Fitting a nanobody to a cyanobacterial HNH domain

How can a binder cover a surface that mixes long, charged side chains with aromatic and aliphatic ones? Charges need partners or water, while nonpolar groups gain from being buried against a matching shape. Both occur on the helices and loops of this site, which belongs to an HNH domain-containing protein from Cyanophyceae. The structures and all effects on binding described here are computed, not measured.

Target sequence: MATACFGECPLCGRSLKLTFHHLIPKKLHRRTRFKKAYSKAELNQGVWICRLCHDGIHDHYDEMALAKHFPTLESIKTDPKIQRHAEWVAKQKVRC

Starting nanobody: QVQLQESGGGLVQPGGSLRLSCAASGLDISDALMSWYRQAPGKERELVATTGVVGGRTQYADSVKGRFTISRDNAKNTVSLQMNSLKPEDTAVYYCNLQDLFSLDGEEYWGQGTQVTVSS

Here is the predicted structure of the unmutated complex.
């Protein structure tokens, strides 16, 4: 299991514990067509973001939409819905 | 509506070559797995070659490795199969297959097929 990662969340800007978001969501990795379409390295690519930002991404978009439309951190950062959520998250207190 | 149209089949002598083409409409093939299948009379349809959406990943049936090359042109929305060193056992109807990568069900679409006949 990966150890905890701490740092600045690239979405909200808070410095706290980060979680790993697979750019192609992990749930899809078991599907045969994804195993055929992508290498293991491509399937394992991801970004470190805080829990609240991570949860917000999955609250706004399902796994197929994330895989199709948000394959990079830059595409996540520029989405208006995710930006609005991240602005709300930025105002939340960091809890230990 | 997704449609696939194969072309390039024909009659060729053993040792010859053909290039098949599959033109897709209704879906961008950059979002799809593209494959060629073939079916000889009285036999089951078999996979010949597959190419994924992200550069260069290809798979071939053992019977065609080193002789056939699958390629895609996303700008023209086409996939091709270069068939070299053809043998009589390559005689079949060749089908283009598209599987939508990002649909919920992974829907598959088939072309009508193009006949390849290898005979002296």
């Amino acid at each position: 299991m990966a150890t905890a990662c701490f740092g600045e969340c690239p979405l909200c800007g808070r410095s706290l514990k980060l979680t790993f978001h697979h750019l192609i969501p992990k749930k899809l990795h078991r599907r045969t067509r994804f195993k055929k379409a992508y290498s293991k390295a491509e399937l394992n690519q991801g970004v470190w973001i805080c829990r609240l930002c991570h949860d917000g991404i999955h609250d706004h978009y399902d796994e197929m939409a994330l895989a199709k439309h948000f394959p990079t951190l830059e595409s996540i950062k520029t989405d208006p819905k995710i930006q609005r959520h991240a602005e709300w998250v930025a105002k939340q207190k960091v809890r230990c | 509506q997704v449609q696939l149209q194969e072309s390039g089949g024909g009659l060729v002598q053993p040792g010859g070559s053909l290039r098949l083409s599959c033109a897709a409409s209704g879906l961008d093939i950059s979002d799809a797995l593209m494959s060629w299948y073939r079916q000889a009379p009285g036999k089951e349809r078999e996979l010949v070659a597959t190419t994924g959406v992200v550069g260069g990943r290809t798979q071939y049936a053992d019977s065609v490795k080193g002789r056939f090359t699958i390629s895609r042109d996303n700008a023209k929305n086409t996939v091709s199969l270069q068939m070299n060193s053809l043998k009589p056992e390559d005689t079949a109807v060749y089908y283009c297959n598209l599987q939508d990568l990002f649909s919920l069900d992974g829907e598959e679409y088939w072309g009508q097929g193009t006949q390849v006949t290898v005979s002296s």

Numbering runs sequentially along each chain, without an antibody scheme. Each step edits the baseline, the best binder so far, which at first is the starting nanobody. Its CDR3 lies against target R33, F34, A37, Y38, A67 and K68, with further contacts from CDR1 and CDR2.

Following L101->H, L104->I and G106->Y in CDR3, how does the binder compare with the baseline? It is predicted to bind far worse. The variant cannot be placed reliably, so its contacts are unknown. Binder L101 nestles among target R33, F34, A37 and Y38, where a more polar histidine may fit poorly. The edits are dropped.

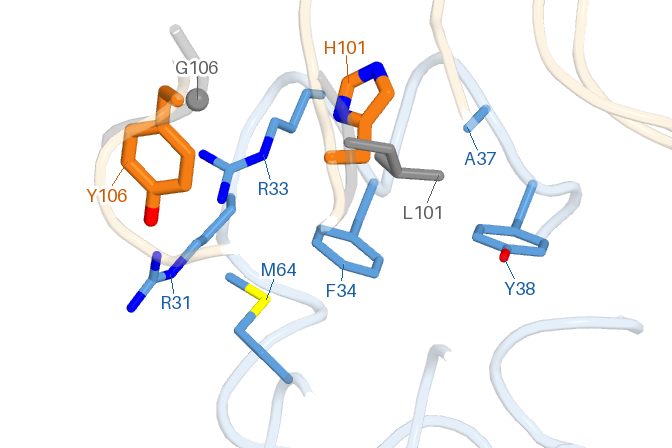
L101->H and G106->Y laid onto the baseline pose near target R33, F34 and Y38, with old side chains gray, new ones orange and target residues blue. In every panel, a dashed line is a polar contact in that particular model; the text follows the consensus of the predictions, so the two can differ.

True or false: D31->Y, F102->L and S103->T change binding very little. False; predicted binding deteriorates sharply, and no dependable pose emerges. The edits remove the CDR1 acid paired with target K68 and the CDR3 ring resting against target F34, A67 and K68. Either loss could matter.

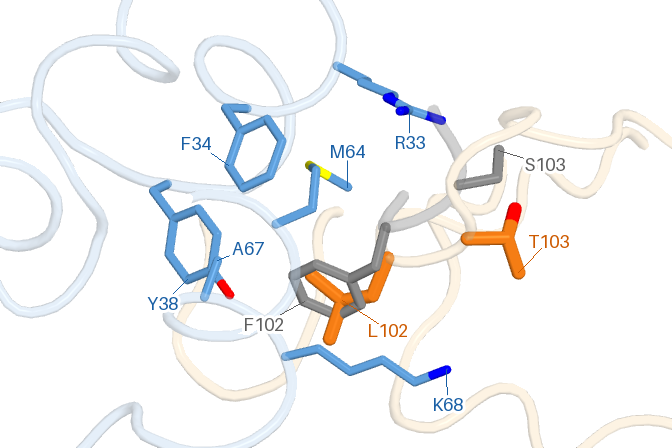
F102->L and S103->T beside target R33, F34, A67 and K68.

Would L33->D, V53->M and F102->I hurt the binder's grip? Yes, they are expected to weaken it greatly, and the variant's placement is uncertain. In CDR1, binder L33 leans on target R33, K36 and A37; aspartate offers a complementary charge but less nonpolar surface. The valine touching target Y38 and the ring at binder position 102 also go.

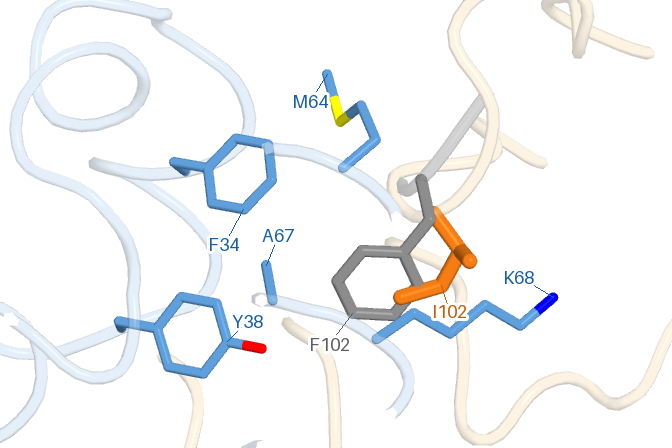
F102->I laid onto the baseline pose near target F34, A67 and K68.

Does binding get worse or better with D31->I, R57->K and F102->Q? Much worse, the prediction says, with no trustworthy pose. Binder R57 in CDR2 only skims the target here. Likelier causes are the lost salt bridge to target K68 and a polar amide replacing the ring beside target F34.

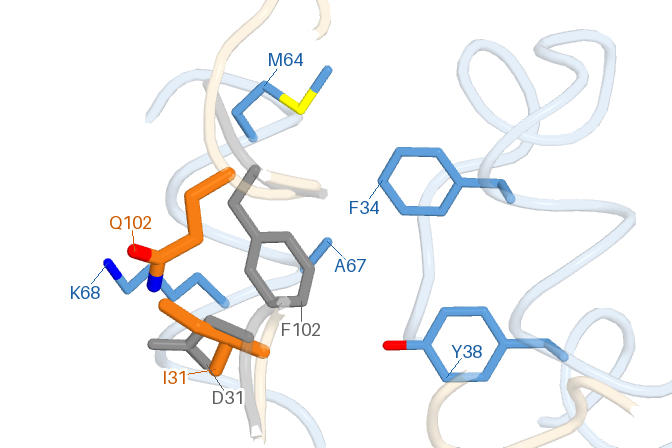
F102->Q and D31->I laid onto the baseline pose near target F34, A67 and K68.

Should L101->E, D105->G and G106->E be a priority when choosing binders to make? No; predicted binding falls steeply, and the complex is poorly defined. Acids might seem suited to target R33, but glutamate at binder position 101 would also face F34, A37 and Y38, where burying a charge is probably costly.

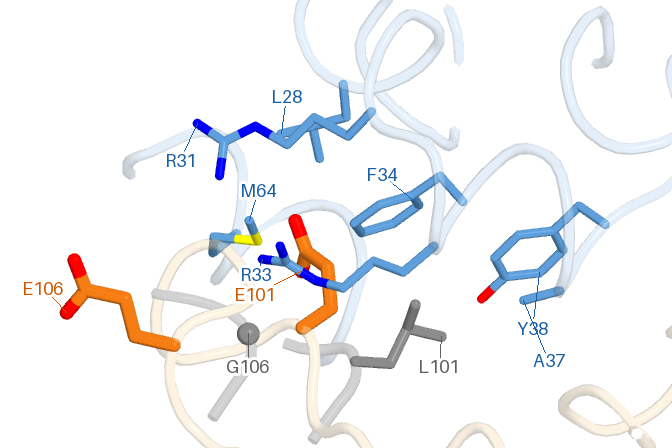
L101->E and G106->E laid onto the baseline pose near target R31, R33, F34 and Y38.

How does the binder fare following R57->E, L101->K and S103->R? Its computed binding is far below the baseline's, and it finds no convincing position. The new CDR3 side chains would bring positive charge toward target R33, and the lysine displaces a well-seated leucine. Repulsion and poorer packing are both plausible.

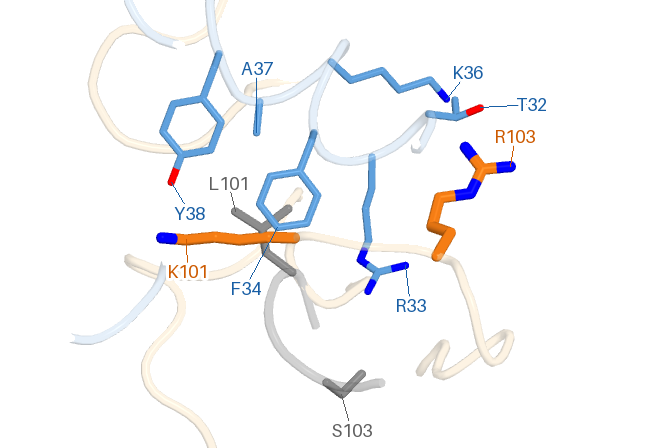
L101->K and S103->R laid onto the baseline pose near target R33, F34 and K36.

True or false: D100->E, L101->E and F102->E leave binding much as it is. False; the prediction is a large loss, without a reliable pose. Both nonpolar side chains flanking target F34 become acids, and the nearby target R33 and K68 apparently cannot compensate.

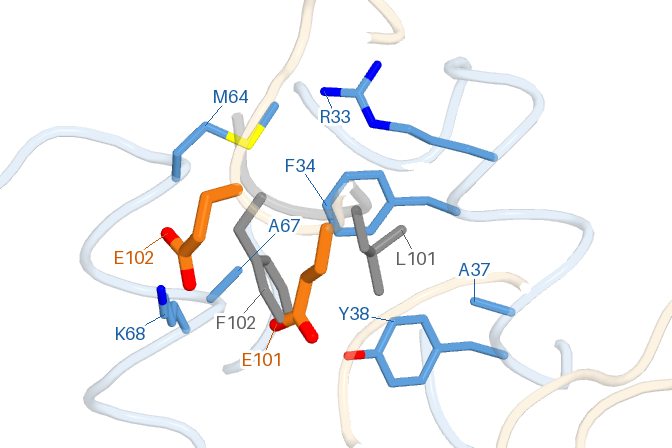
L101->E and F102->E laid onto the baseline pose near target R33, F34 and K68.

Would G55->L, G56->S and L101->F hurt the grip? No, they are predicted to improve it, and this variant becomes the baseline. Neither CDR2 glycine has a lasting contact, whereas L55 reaches target L23, I24 and P71, and S56 meets target Y38. Binder F101 keeps the leucine's partners and its backbone hydrogen bond to target R33.

Nearby, binder V54 gains a backbone hydrogen bond to target Y38 and touches P71. Binder L33 leaves target K36 and A37, and binder L104 loses its bond to target R31. Covering more nonpolar surface probably outweighs these losses, though the credit belongs to the edits jointly.

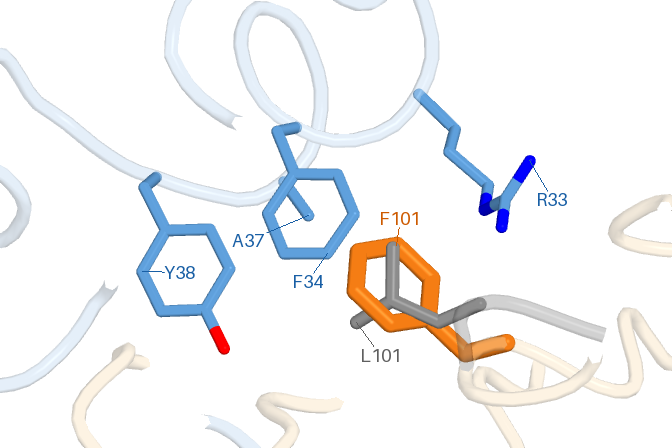
L101->F among target R33, F34, A37 and Y38.

Is binding worse or better with F101->M, S103->I and G106->D? Most likely far worse, by the computed result. The methionine keeps the ring's partners, the backbone bonds to target R33 survive, and D106 adds salt bridges to target R31 and R33. However, binder V53 loses target Y38 and binder L55 loses target L23. New charge pairs may be poor payment for looser CDR2 packing.

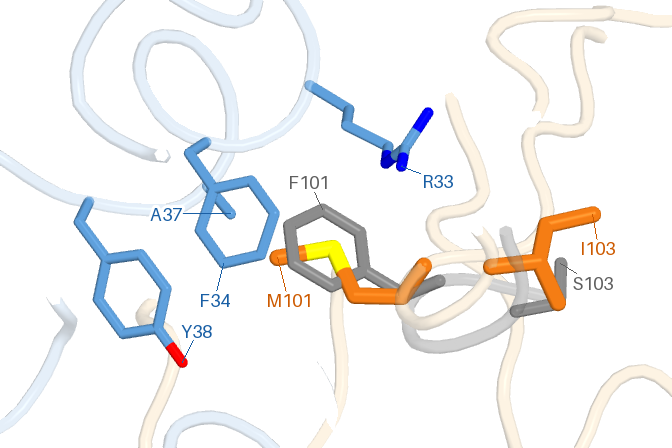
F101->M and S103->I beside target R33, F34, A37 and Y38.

Should D31->F, V54->H and D105->H be prioritized? Yes; predicted binding rises, and these edits join the baseline. Binder F31 gives up the salt bridge to target K68 but lies against both K68 and H69. Binder H54 keeps the valine's links to target Y38 and P71, and adds contact with K68 and a hydrogen bond to its backbone. Binder H105, like the aspartate, only grazes target R33.

Elsewhere, binder V53 trades packing against target Y38 for a backbone bond, binder R57 settles against target E42, and binder L55 leaves target P71. A lysine has a long hydrocarbon stem, which may explain why rings can serve here in place of an acid.

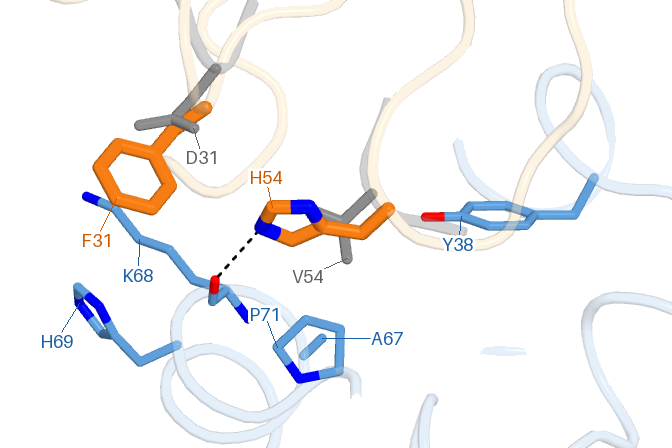
V54->H and D31->F beside target Y38, K68, H69 and P71.

Following F31->V, V53->Y and S103->T, how does the binder compare? It is predicted to bind far worse, and its pose is unresolved. Valine may be too short to span target K68 and H69, while tyrosine may crowd the spot where the binder's backbone bonds to target Y38.

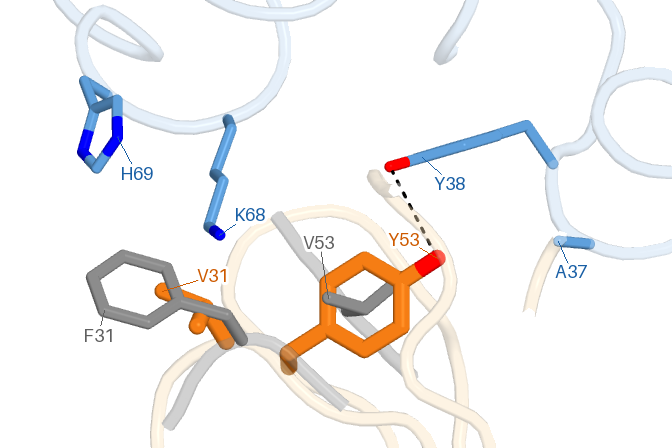
F31->V and V53->Y beside target Y38, K68 and H69.

True or false: S56->T, R57->Y and F101->W make little difference. False; modelled binding deteriorates greatly, with no credible placement. Binder R57 forms a salt bridge with target E42 in this baseline, which tyrosine cannot do. Tryptophan may also be too large for the space by target F34 and Y38.

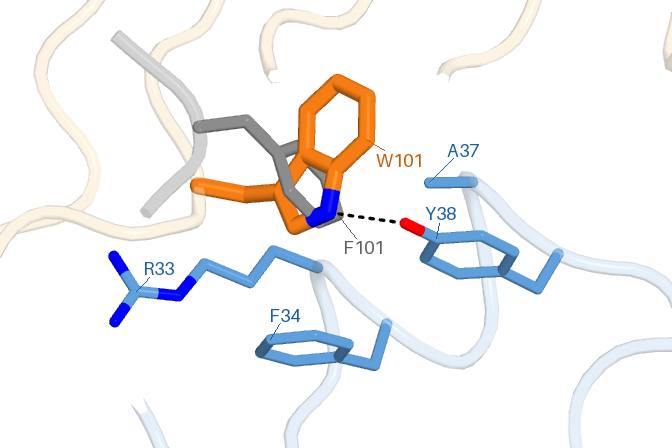
F101->W among target R33, F34, A37 and Y38.

Would L33->Y, R57->E and F102->W weaken the grip? Yes, greatly, according to the prediction. Binder W102 keeps the old ring's contacts with target F34, M64, A67 and K68, and neither residue at binder position 33 engages the target. Binder E57, however, loses its hold on target E42, as like charges would suggest. Binder F31 also leaves target H69, and V53 loses its bond to target Y38.

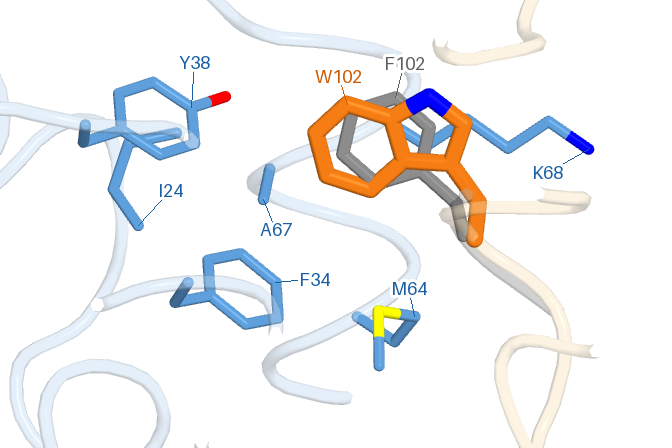
F102->W beside target F34, M64, A67 and K68.

Does binding get worse or better with F31->L, L55->N and G106->R? Far worse is the prediction, and the pose is in doubt. Asparagine is a polar substitute for the leucine covering target L23 and I24. The ring against target K68 and H69 also goes, and the new arginine could repel target R33.

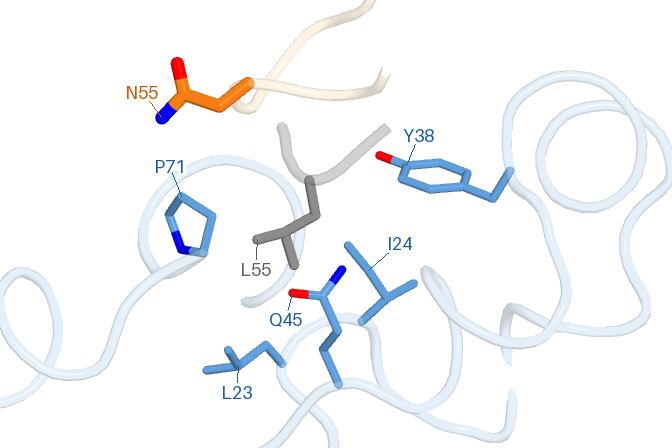
L55->N laid onto the baseline pose near target L23, I24 and Q45.

Should L55->G, Q99->L and F101->L be a priority? No; predicted binding falls. Binder L99 and L101 keep their predecessors' partners, but glycine gives up target L23, I24 and Q45. Binder V53 and H54 lose their backbone bonds to target Y38, and F31 leaves target H69. New contacts from binder L33 and V53 around target A37 apparently do not make up the difference.

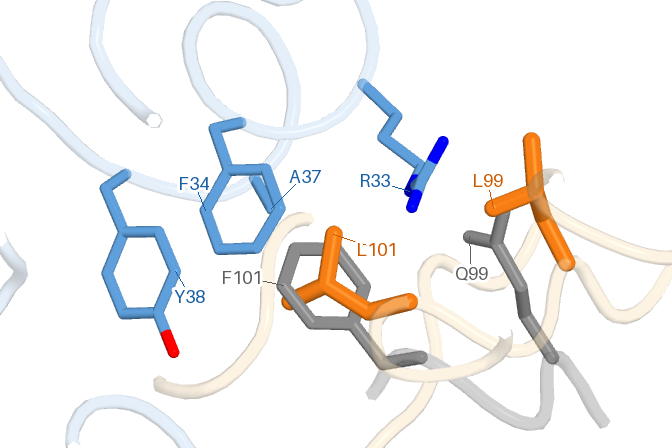
F101->L and Q99->L beside target R33, F34, A37 and Y38.

How does the binder compare following F31->W, R57->T and Q99->Y? It is expected to bind far worse. Binder W31 adds a hydrogen bond to the backbone of target K68 but loses H69, while Y99 stays against target R33. Binder T57 still hydrogen-bonds to target E42, without the salt bridge or packing. Hydrogen bonds alone may not replace the arginine, though no edit is isolated.

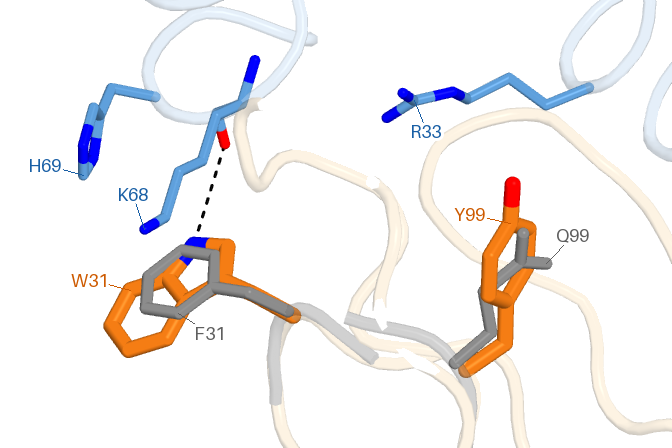
F31->W and Q99->Y beside target R33, K68 and H69.

True or false: S56->R, F102->H and G106->L hardly affect binding. False; computed binding drops sharply, and no clear pose results. Arginine is much bulkier than the serine against target Y38, and histidine is more polar than the ring by target F34 and M64. Either mismatch could contribute.

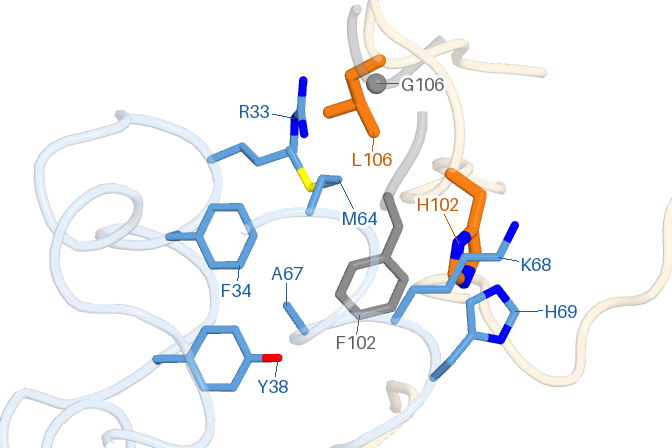
F102->H and G106->L laid onto the baseline pose near target R33, F34, M64 and K68.

Would S56->L, R57->W and G106->S hurt the grip? Yes, a large loss is predicted. Binder L56 leaves target Y38, W57 merely brushes target E42, and V53 and H54 lose their backbone bonds to target Y38. The new residues seem to unseat CDR2, which the added contact between binder S106 and target R33 does not offset.

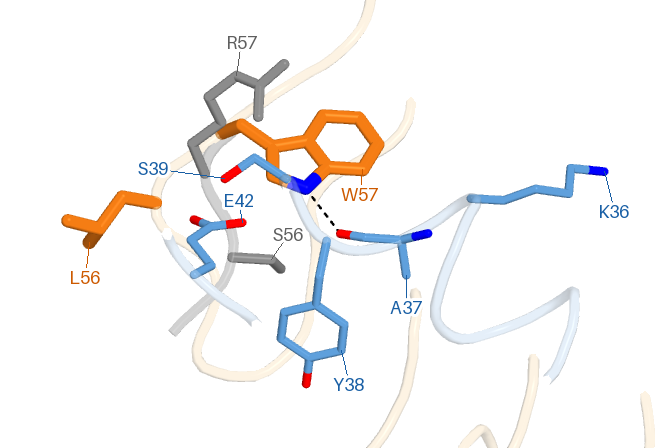
R57->W and S56->L beside target A37, Y38 and E42.

Is binding worse or better with L55->G, F101->L and L104->V? Worse, by the prediction, and the binder shifts on the target. Binder V104 loses the leucine's backbone bond to target R33. As in the earlier step sharing the other two edits, CDR2 loses target L23, I24, Q45 and its backbone bonds to Y38. This supports keeping binder L55 and F101 together, without separating their effects.

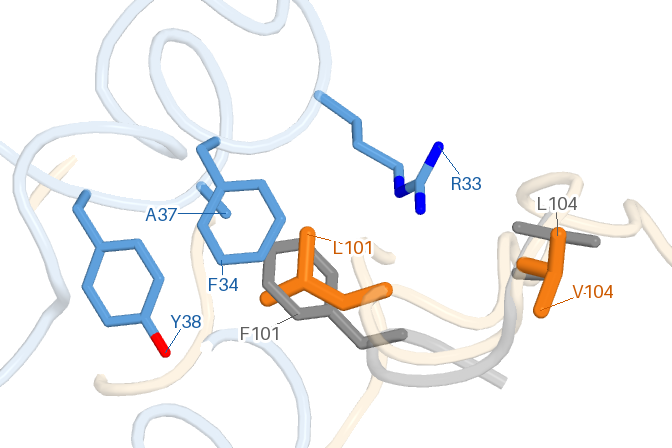
F101->L and L104->V beside target R33, F34, A37 and Y38.

The best design overall carries D31->F, V54->H, G55->L, G56->S, L101->F and D105->H. It is predicted to bind far better than the starting nanobody, with moderate confidence in the modelled interface.

Final nanobody: QVQLQESGGGLVQPGGSLRLSCAASGLDISFALMSWYRQAPGKERELVATTGVHLSRTQYADSVKGRFTISRDNAKNTVSLQMNSLKPEDTAVYYCNLQDFFSLHGEEYWGQGTQVTVSS

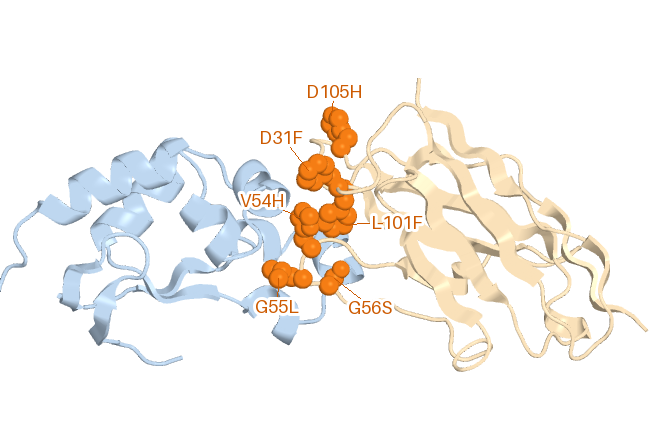
The whole final complex, with the target pale blue, the binder pale orange and side chains that differ from the start shown as orange spheres.

What does this target want from a binder? In CDR3, the predictions favor phenylalanine at 101 and 102, flanking target F34, with backbone hydrogen bonds from 101, 103 and 104 to target R33. In CDR2, they favor leucine at 55 over target L23 and I24, a small serine at 56, and arginine at 57 opposite target E42, while the backbone at 53 and 54 bonds to target Y38. Around target K68, they favor phenylalanine at binder position 31 and histidine at 54.

The predictions disfavor charged or polar side chains at binder positions 101 and 102, tryptophan in place of the interface phenylalanines, bulk at 56, and the loss of L55 or R57. Because edits come in groups, each preference is an inference. Overall, despite the site's many positive charges, the predictions favor well-fitted nonpolar contact and backbone hydrogen bonds over added acids.